# Antibody substitutions against Guided entry of tail-anchored proteins factor 1

A helical surface rich in charged and polar side chains poses a chemical problem: a binder must displace water from these groups and repay that cost with hydrogen bonds, charge pairing or close packing. The target here, Guided entry of tail-anchored proteins factor 1, presents such a surface, and the binder is an antibody Fv. All structures and outcomes below are computed predictions, not measurements.

Target sequence: LSRVFQKDADQETEMRTEIQNMKMELSTVSMMDEFARYARLERKINKMTDQLKTLGKKCKHVQQDCR

Starting design: VH: QVQLQESGPGLVAPSQSLSITCTVSGFSLTNYAVNWVRQPPGKGLEWLGMIAKEGGTAYNSALKSRLSISKDNSKSQVFLKMNSLHTDDTARYYCARRKYAALDYWGQGTTVTVSS VL: DIVLTQSPASLSASVGETVTITCRASGNIEDFLAWYQQKQGKSPQLLVYYASKLADGVPSRFSGSGSGTQYSLKINSLQPDDFGSYYCQHTLIASLTFGGGTKLEIK

Predicted structure:
Amino acid sequence: LSRVFQKDADQETEMRTEIQNMKMELSTVSMMDEFARYARLERKINKMTDQLKTLGKKCKHVQQDCR
Amino acid sequence: QVQLQESGPGLVAPSQSLSITCTVSGFSLTNYAVNWVRQPPGKGLEWLGMIAKEGGTAYNSALKSRLSISKDNSKSQVFLKMNSLHTDDTARYYCARRKYAALDYWGQGTTVTVSS
Amino acid sequence: DIVLTQSPASLSASVGETVTITCRASGNIEDFLAWYQQKQGKSPQLLVYYASKLADGVPSRFSGSGSGTQYSLKINSLQPDDFGSYYCQHTLIASLTFGGGTKLEIK
């Protein structure tokens, strides 16, 4: 049980850091100049944010804050 | 296996421009951002800027007017250019890979001395 | 801009001791804080990311903790190889700021 919780907590960390990497990349992209690229990256961020919300509910359901 | 290596001019005169090349291996520049960091002798680390995996750039706001970062994905090279050098720009210059919202691999750095 | 204040600026300790270095941020950085070790004459190496996650190959005697604006790096049972400089860095926003550094010396 502890090992399963640790794996989910590690996955959450990887997703949070990757979301931050993508947000930093988004900050380098001008929507006025590169709309398609901006929109594509924004969609990736939104998808992973939604996946993170699902993982957070799984951690709560197992009765442990993943952190 | 992941490696970064900086190559620069060594000695540069004030008011001239600095060009440093970071050559990477063991990963693709299309998958990871690369950052530039410098360290003056006996002092701490200063972030200079980065180039994102898709090619966008961000810079340290205090230095932005003098910096330019670019890359050539096919040559596995990242380039730092700094204009209008001062003696205060004397430092060891590093490139580093961004992963985990952190800088997980660093080059050995190259020393640049700005002196008449 | 978020400013990182690192303390102490220098620290003397003996092999086998436990030490703690702190990093205070001027605003909430949401655990996006990294710690680096720099041995004299060498490049920095990542120790900790996301406040508390150890990088690959880092011995478990290193640990990071904290949240919000207050973060710490703890080194248990200091080894001779641990002496050098330590830097924190926030990684939340595009302008990535380092702390001023902590030099850890042999007492």

Residues are numbered sequentially along each chain, not by an antibody numbering scheme. H: and L: mark the binder's heavy and light chains, and unprefixed residues belong to the target. Each candidate is made from the running best and compared with it. The first running best is the starting design, which has no reliably modelled binding position.

## 1. H:Y100R + L:T91K

Following H:Y100R + L:T91K, the binder is predicted to bind the target less tightly. The substitutions add positive charge to CDR-H3 and CDR-L3. Neither design docks reliably, so contacts cannot explain the decline, and the pair is dropped.

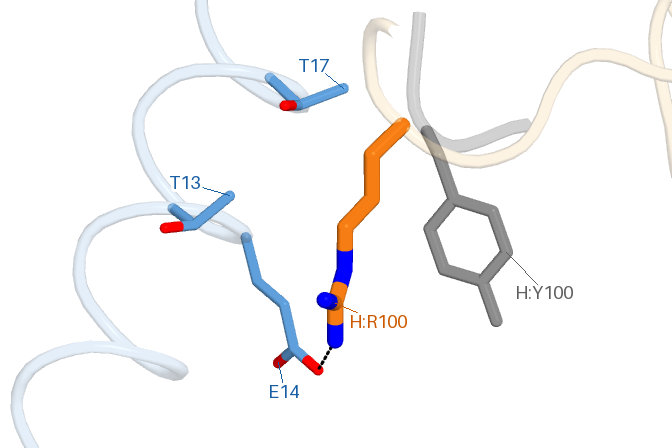
H:Y100R near target T13, E14 and T17, with the old side chain gray, the new one orange and target residues blue. Dashes in these pictures mark polar contacts in a single prediction; only those that persist from model to model count as bonds in the text.

## 2. L:Y50F + L:S52T + L:T91W

With the running best as the baseline, L:Y50F + L:S52T + L:T91W lowers predicted affinity. CDR-L2 loses a hydroxyl and gains a methyl group, while CDR-L3 gains a bulky indole. The placement stays uncertain, leaving the cause unknown.

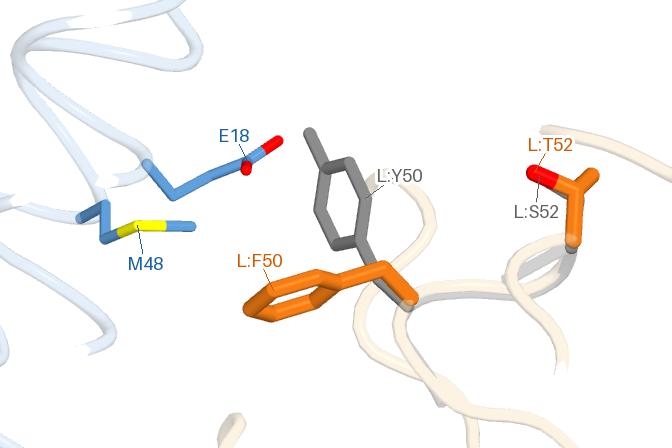
L:Y50F + L:S52T with target E18 and M48, the old binder overlaid on the new pose.

## 3. H:R98D + L:F32E

Versus the running best, the H:R98D + L:F32E variant is probably the weaker binder. Carboxylates replace a cation in CDR-H3 and an aromatic ring in CDR-L1. Again there are no dependable contacts to interpret.

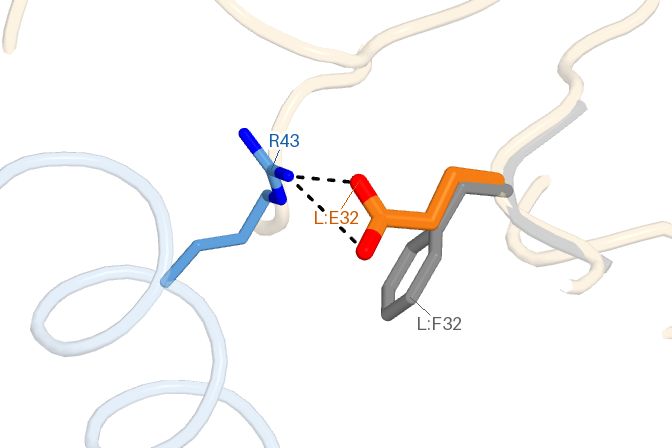
L:F32E with target R43, the old binder overlaid on the new pose.

## 4. H:Y100S + L:F32Y

H:Y100S + L:F32Y is modelled as weaker than the running best. Removing a ring from CDR-H3 and adding a hydroxyl to CDR-L1 yields no defined interface that could account for the result. The starting design stays in place.

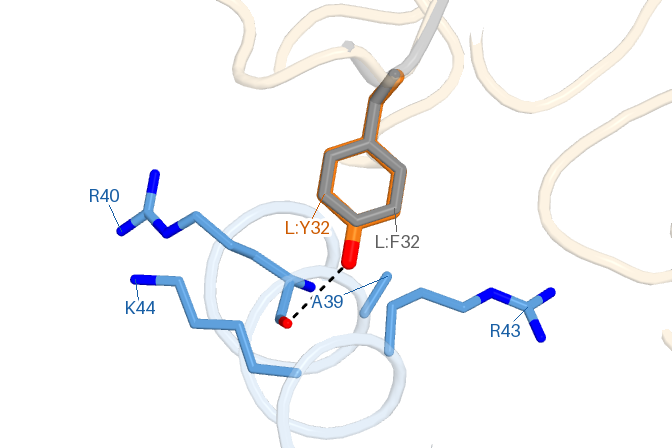
L:F32Y with target A39, R40, R43 and K44, the old binder overlaid on the new pose.

## 5. H:A52F + H:E54S

Following H:A52F + H:E54S, the binder is expected to bind more tightly. A defined interface now appears, with CDR-H2 placing H:F52 against M24 and E25, and H:S54 hydrogen bonding to E25.

The ring supplies a nonpolar surface for methionine, and serine offers a donor where glutamate would probably repel E25. Either substitution or both may be responsible, and the pair is carried forward.

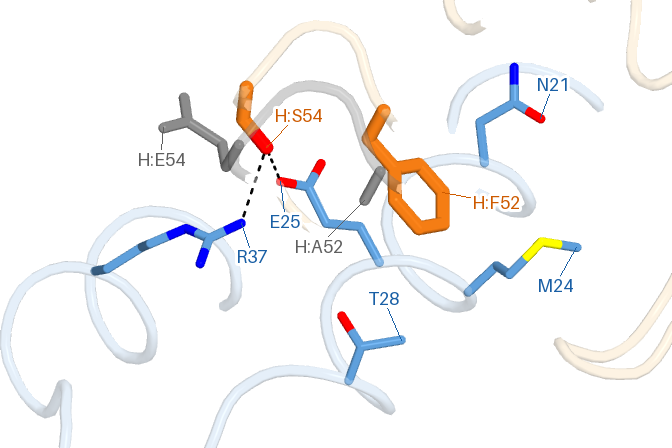
H:A52F + H:E54S with target N21, M24, E25, T28 and R37.

## 6. H:F52Y

Relative to the running best, H:F52Y keeps predicted affinity near baseline. Tyrosine covers M24 and E25 as phenylalanine does, suggesting that the ring matters and the hydroxyl adds little. H:F52 is retained.

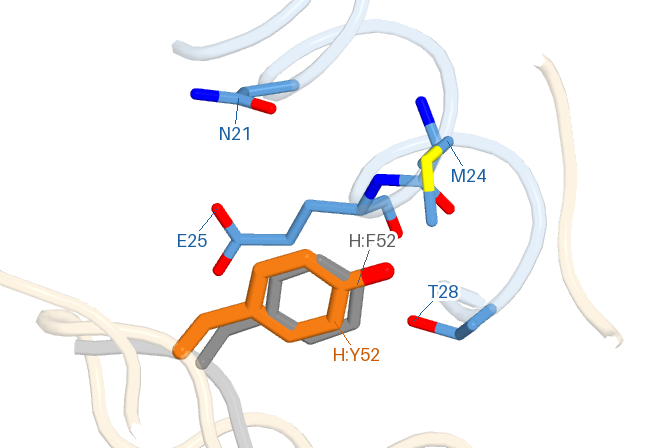
H:F52Y with target N21, M24, E25 and T28.

## 7. L:A94L

Versus the running best, the L:A94L variant is probably the stronger binder. Alanine at this CDR-L3 position only grazes M24, whereas leucine rests firmly against it. The longer side chain plausibly buries more of the methionine, and the substitution is kept.

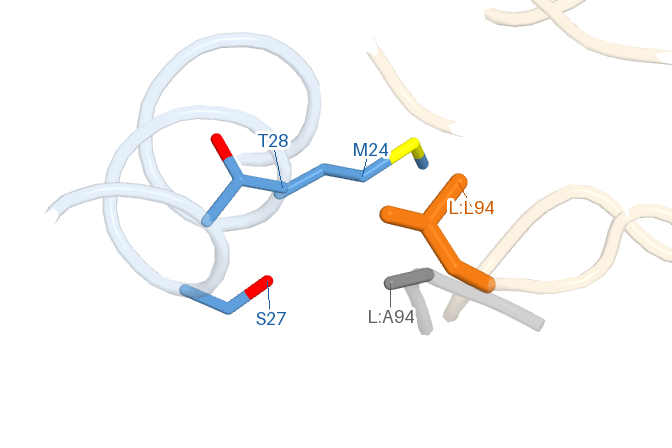
L:A94L with target M24, S27 and T28.

## 8. H:G56T + H:Y100G + L:T91I

H:G56T + H:Y100G + L:T91I is modelled as far weaker than the running best, and the defined binding position is lost. Beforehand, H:G56 in CDR-H2 brushes E25 and R37, H:Y100 lies against E14, and L:T91 lightly meets Q20 and M24. Added bulk at H:56 or L:91 could crowd the interface, but the three effects cannot be separated.

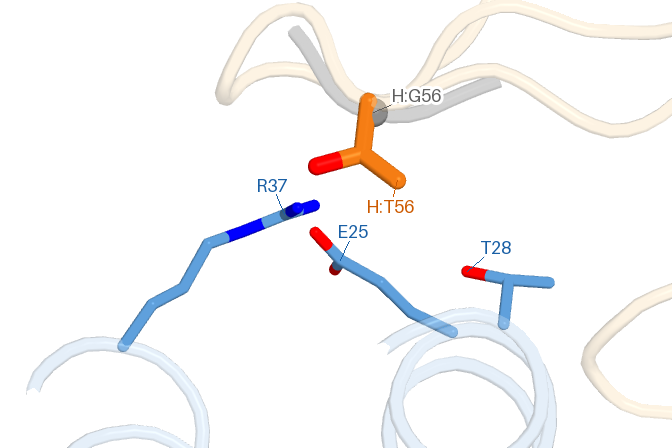
H:G56T with target E25, T28 and R37, the variant overlaid on the earlier design's pose.

## 9. H:S54D + H:Y100W

Following H:S54D + H:Y100W, the binder is predicted to bind much less tightly. In the running best, H:S54 hydrogen bonds to E25 and R37, and H:Y100 contacts E14. The variant no longer docks reliably. Aspartate probably repels E25 and cannot replace serine as a donor, although the larger tryptophan may also contribute.

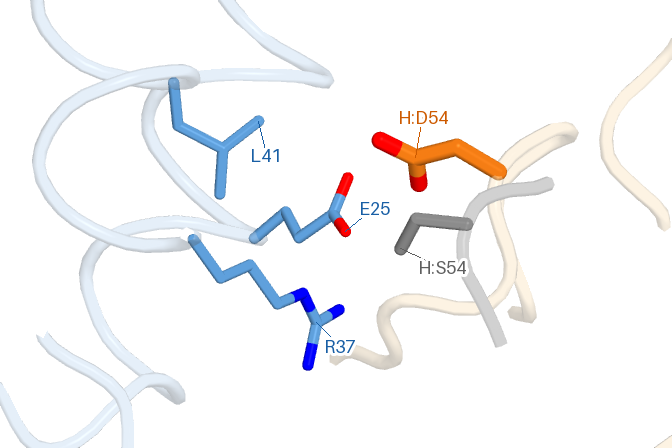
H:S54D with target E25, R37 and L41.

## 10. H:G56N + L:F32V + L:L94R

Against the running best, H:G56N + L:F32V + L:L94R sharply lowers predicted affinity and leaves the placement unresolved. Valine removes the ring that spans R16, T17 and Q20, arginine puts a charge where leucine meets M24, and asparagine adds bulk near E25 and R37. Any of these could be costly.

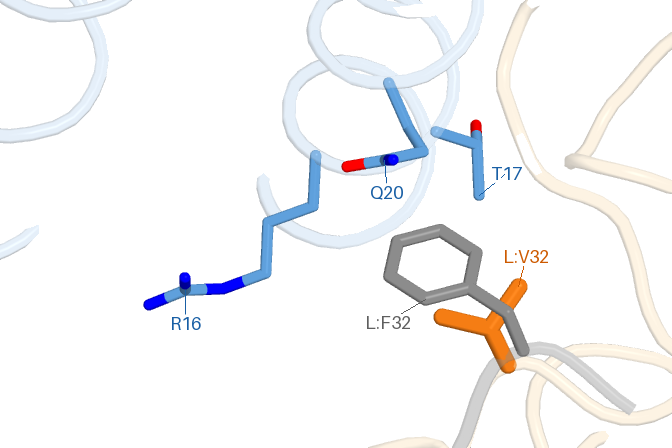
L:F32V with target R16, T17 and Q20, the variant overlaid on the earlier design's pose.

## 11. L:Y50Q

Versus the running best, the L:Y50Q variant is probably about an equally good binder. Tyrosine in CDR-L2 lies along T13 and R16, while glutamine contacts T17. The H:S54 bond to R37 and the L:Y49 contact with T13 also disappear, which suggests that these outer contacts are negotiable. L:Y50 is retained.

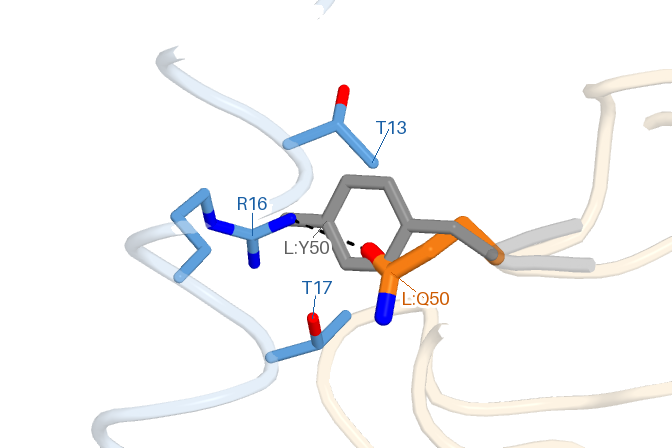
L:Y50Q with target T13, R16 and T17.

## 12. H:R98Y + L:L92F

H:R98Y + L:L92F is modelled as stronger than the running best and is carried forward. In CDR-H3, tyrosine gives up arginine's hydrogen bond to N21 but lies against both N21 and M24. In CDR-L3, phenylalanine preserves leucine's packing and backbone hydrogen bond with Q20. H:F52 also gains contact with N21. Broader aromatic coverage may explain the gain, though neither substitution is isolated.

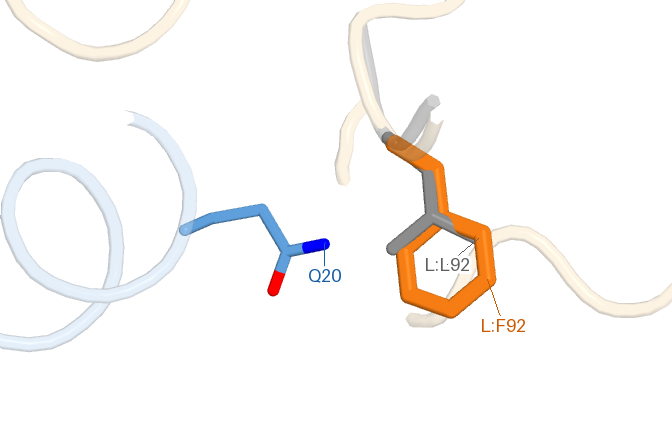
L:L92F with target Q20.

## 13. H:Y98D

Following H:Y98D, the binder is expected to bind far less tightly. The ring against N21 and M24 is gone, and no dependable complex remains. A short carboxylate probably cannot fill the space occupied by tyrosine or arginine, and it is costly to bury beside methionine. H:Y98 stays.

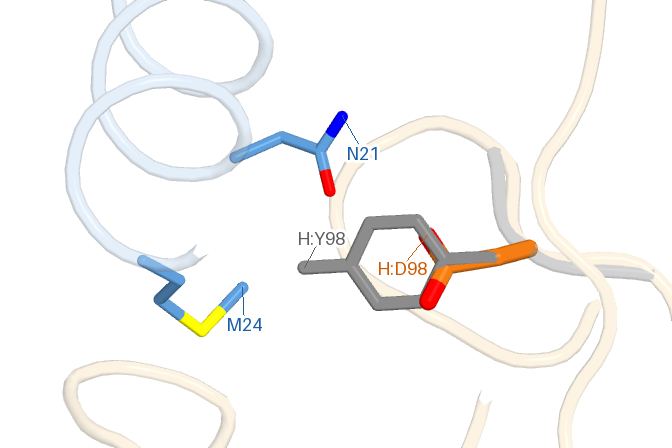
H:Y98D with target N21 and M24, the variant overlaid on the earlier design's pose.

## 14. L:F92T

With the running best as the baseline, L:F92T greatly lowers predicted affinity. Threonine only skims Q20 and M24, and the backbone hydrogen bond to Q20 is lost, as is L:L94 packing against M24. New contacts of H:M50 with M24 and L:I93 with K23 do not compensate.

Leucine and phenylalanine both support the Q20 bond, so a large nonpolar side chain may hold this loop's backbone in position.

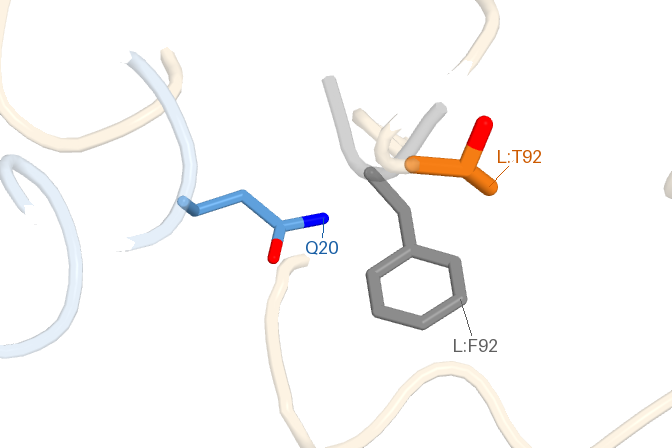
L:F92T with target Q20.

## 15. H:Y100K

Versus the running best, the H:Y100K variant is probably a comparable binder. Lysine keeps tyrosine's contact with E14 and adds a salt bridge to it. The cost of stripping water from both charges may offset their attraction, and the substitution is not adopted.

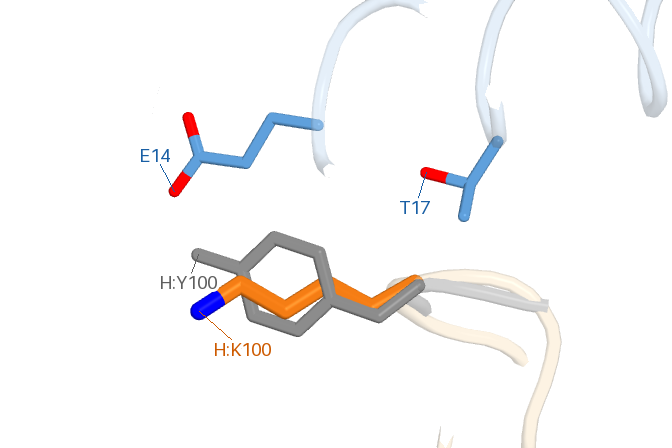
H:Y100K with target E14 and T17.

## 16. H:A33N + H:Y100N + H:A101G

H:A33N + H:Y100N + H:A101G is modelled as stronger than the running best and is kept. In CDR-H1, asparagine hydrogen bonds to N21, where alanine has no consistent target contact. CDR-H3 loosens its hold: H:N100 only brushes E14 and T17, and H:G101 gives up most of alanine's contact with T17. H:M50 now reaches M24.

Pairing two amides may help, and smaller CDR-H3 residues may let the binder settle closer around M24. The individual contributions are unknown.

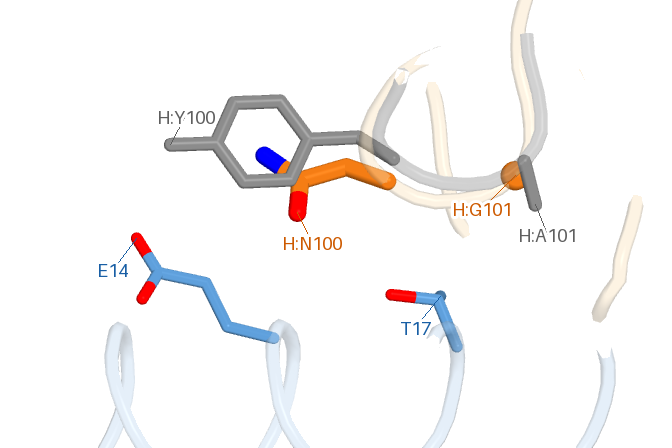
H:Y100N + H:A101G with target E14 and T17.

## 17. H:F52P + H:Y98F

Following H:F52P + H:Y98F, the binder is predicted to bind less tightly. Proline retains contact with E25 but loses N21 and M24, and H:M50 also leaves M24. H:F98 meets N21 and M24, where tyrosine in the running best meets only N21.

A new H:K53 salt bridge to E25 and an H:G55 backbone hydrogen bond to R37 do not make up the difference. Losing the H:52 ring is a plausible cause, but it is not tested alone, and the pair is dropped.

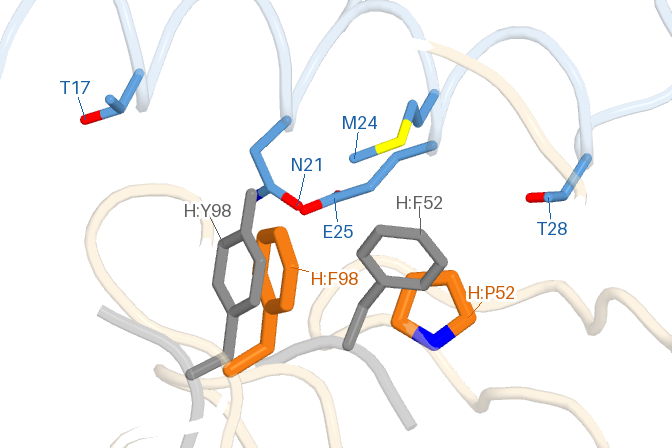
H:F52P + H:Y98F with target T17, N21, M24, E25 and T28.

## Overall best design

Candidate 16 is the overall best, with a confidently modelled interface and far stronger predicted binding than the start. It carries H:A33N + H:A52F + H:E54S + H:R98Y + H:Y100N + H:A101G + L:L92F + L:A94L.

Final design: VH: QVQLQESGPGLVAPSQSLSITCTVSGFSLTNYNVNWVRQPPGKGLEWLGMIFKSGGTAYNSALKSRLSISKDNSKSQVFLKMNSLHTDDTARYYCARYKNGALDYWGQGTTVTVSS VL: DIVLTQSPASLSASVGETVTITCRASGNIEDFLAWYQQKQGKSPQLLVYYASKLADGVPSRFSGSGSGTQYSLKINSLQPDDFGSYYCQHTFILSLTFGGGTKLEIK

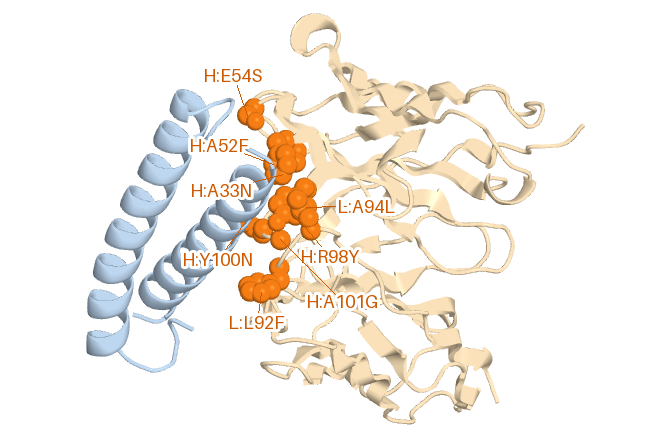
The whole final complex, with the target pale blue, the binder pale orange and side chains that differ from the start as orange spheres.

## What the target wants from a binder

The predictions favor an interface centered on Q20, N21, M24 and E25. M24 is best surrounded by nonpolar side chains, here H:M50, H:F52, L:L94 and L:L96. Either phenylalanine or tyrosine serves at H:52, and leucine is preferred to alanine at L:94.

The polar neighbors suit rings combined with neutral hydrogen-bonding groups. N21 takes H:Y98 against it and a bond from H:N33, while E25 takes the small donor H:S54. Q20 favors a large nonpolar residue at L:92, whose backbone bonds to it, with L:F32 alongside.

The edge appears more tolerant. L:Y49, L:Y50 and L:K53 cover the region around T13, and H:K53 pairs with E18, but glutamine at L:50 or an added salt bridge to E14 changes predicted binding little.

The clearest things to avoid are aspartate at H:98 and threonine at L:92. With less certainty, because these are tested only in combination, the predictions also disfavor an acid at H:54, proline at H:52, added bulk at H:56, loss of the L:32 ring and a charge at L:94.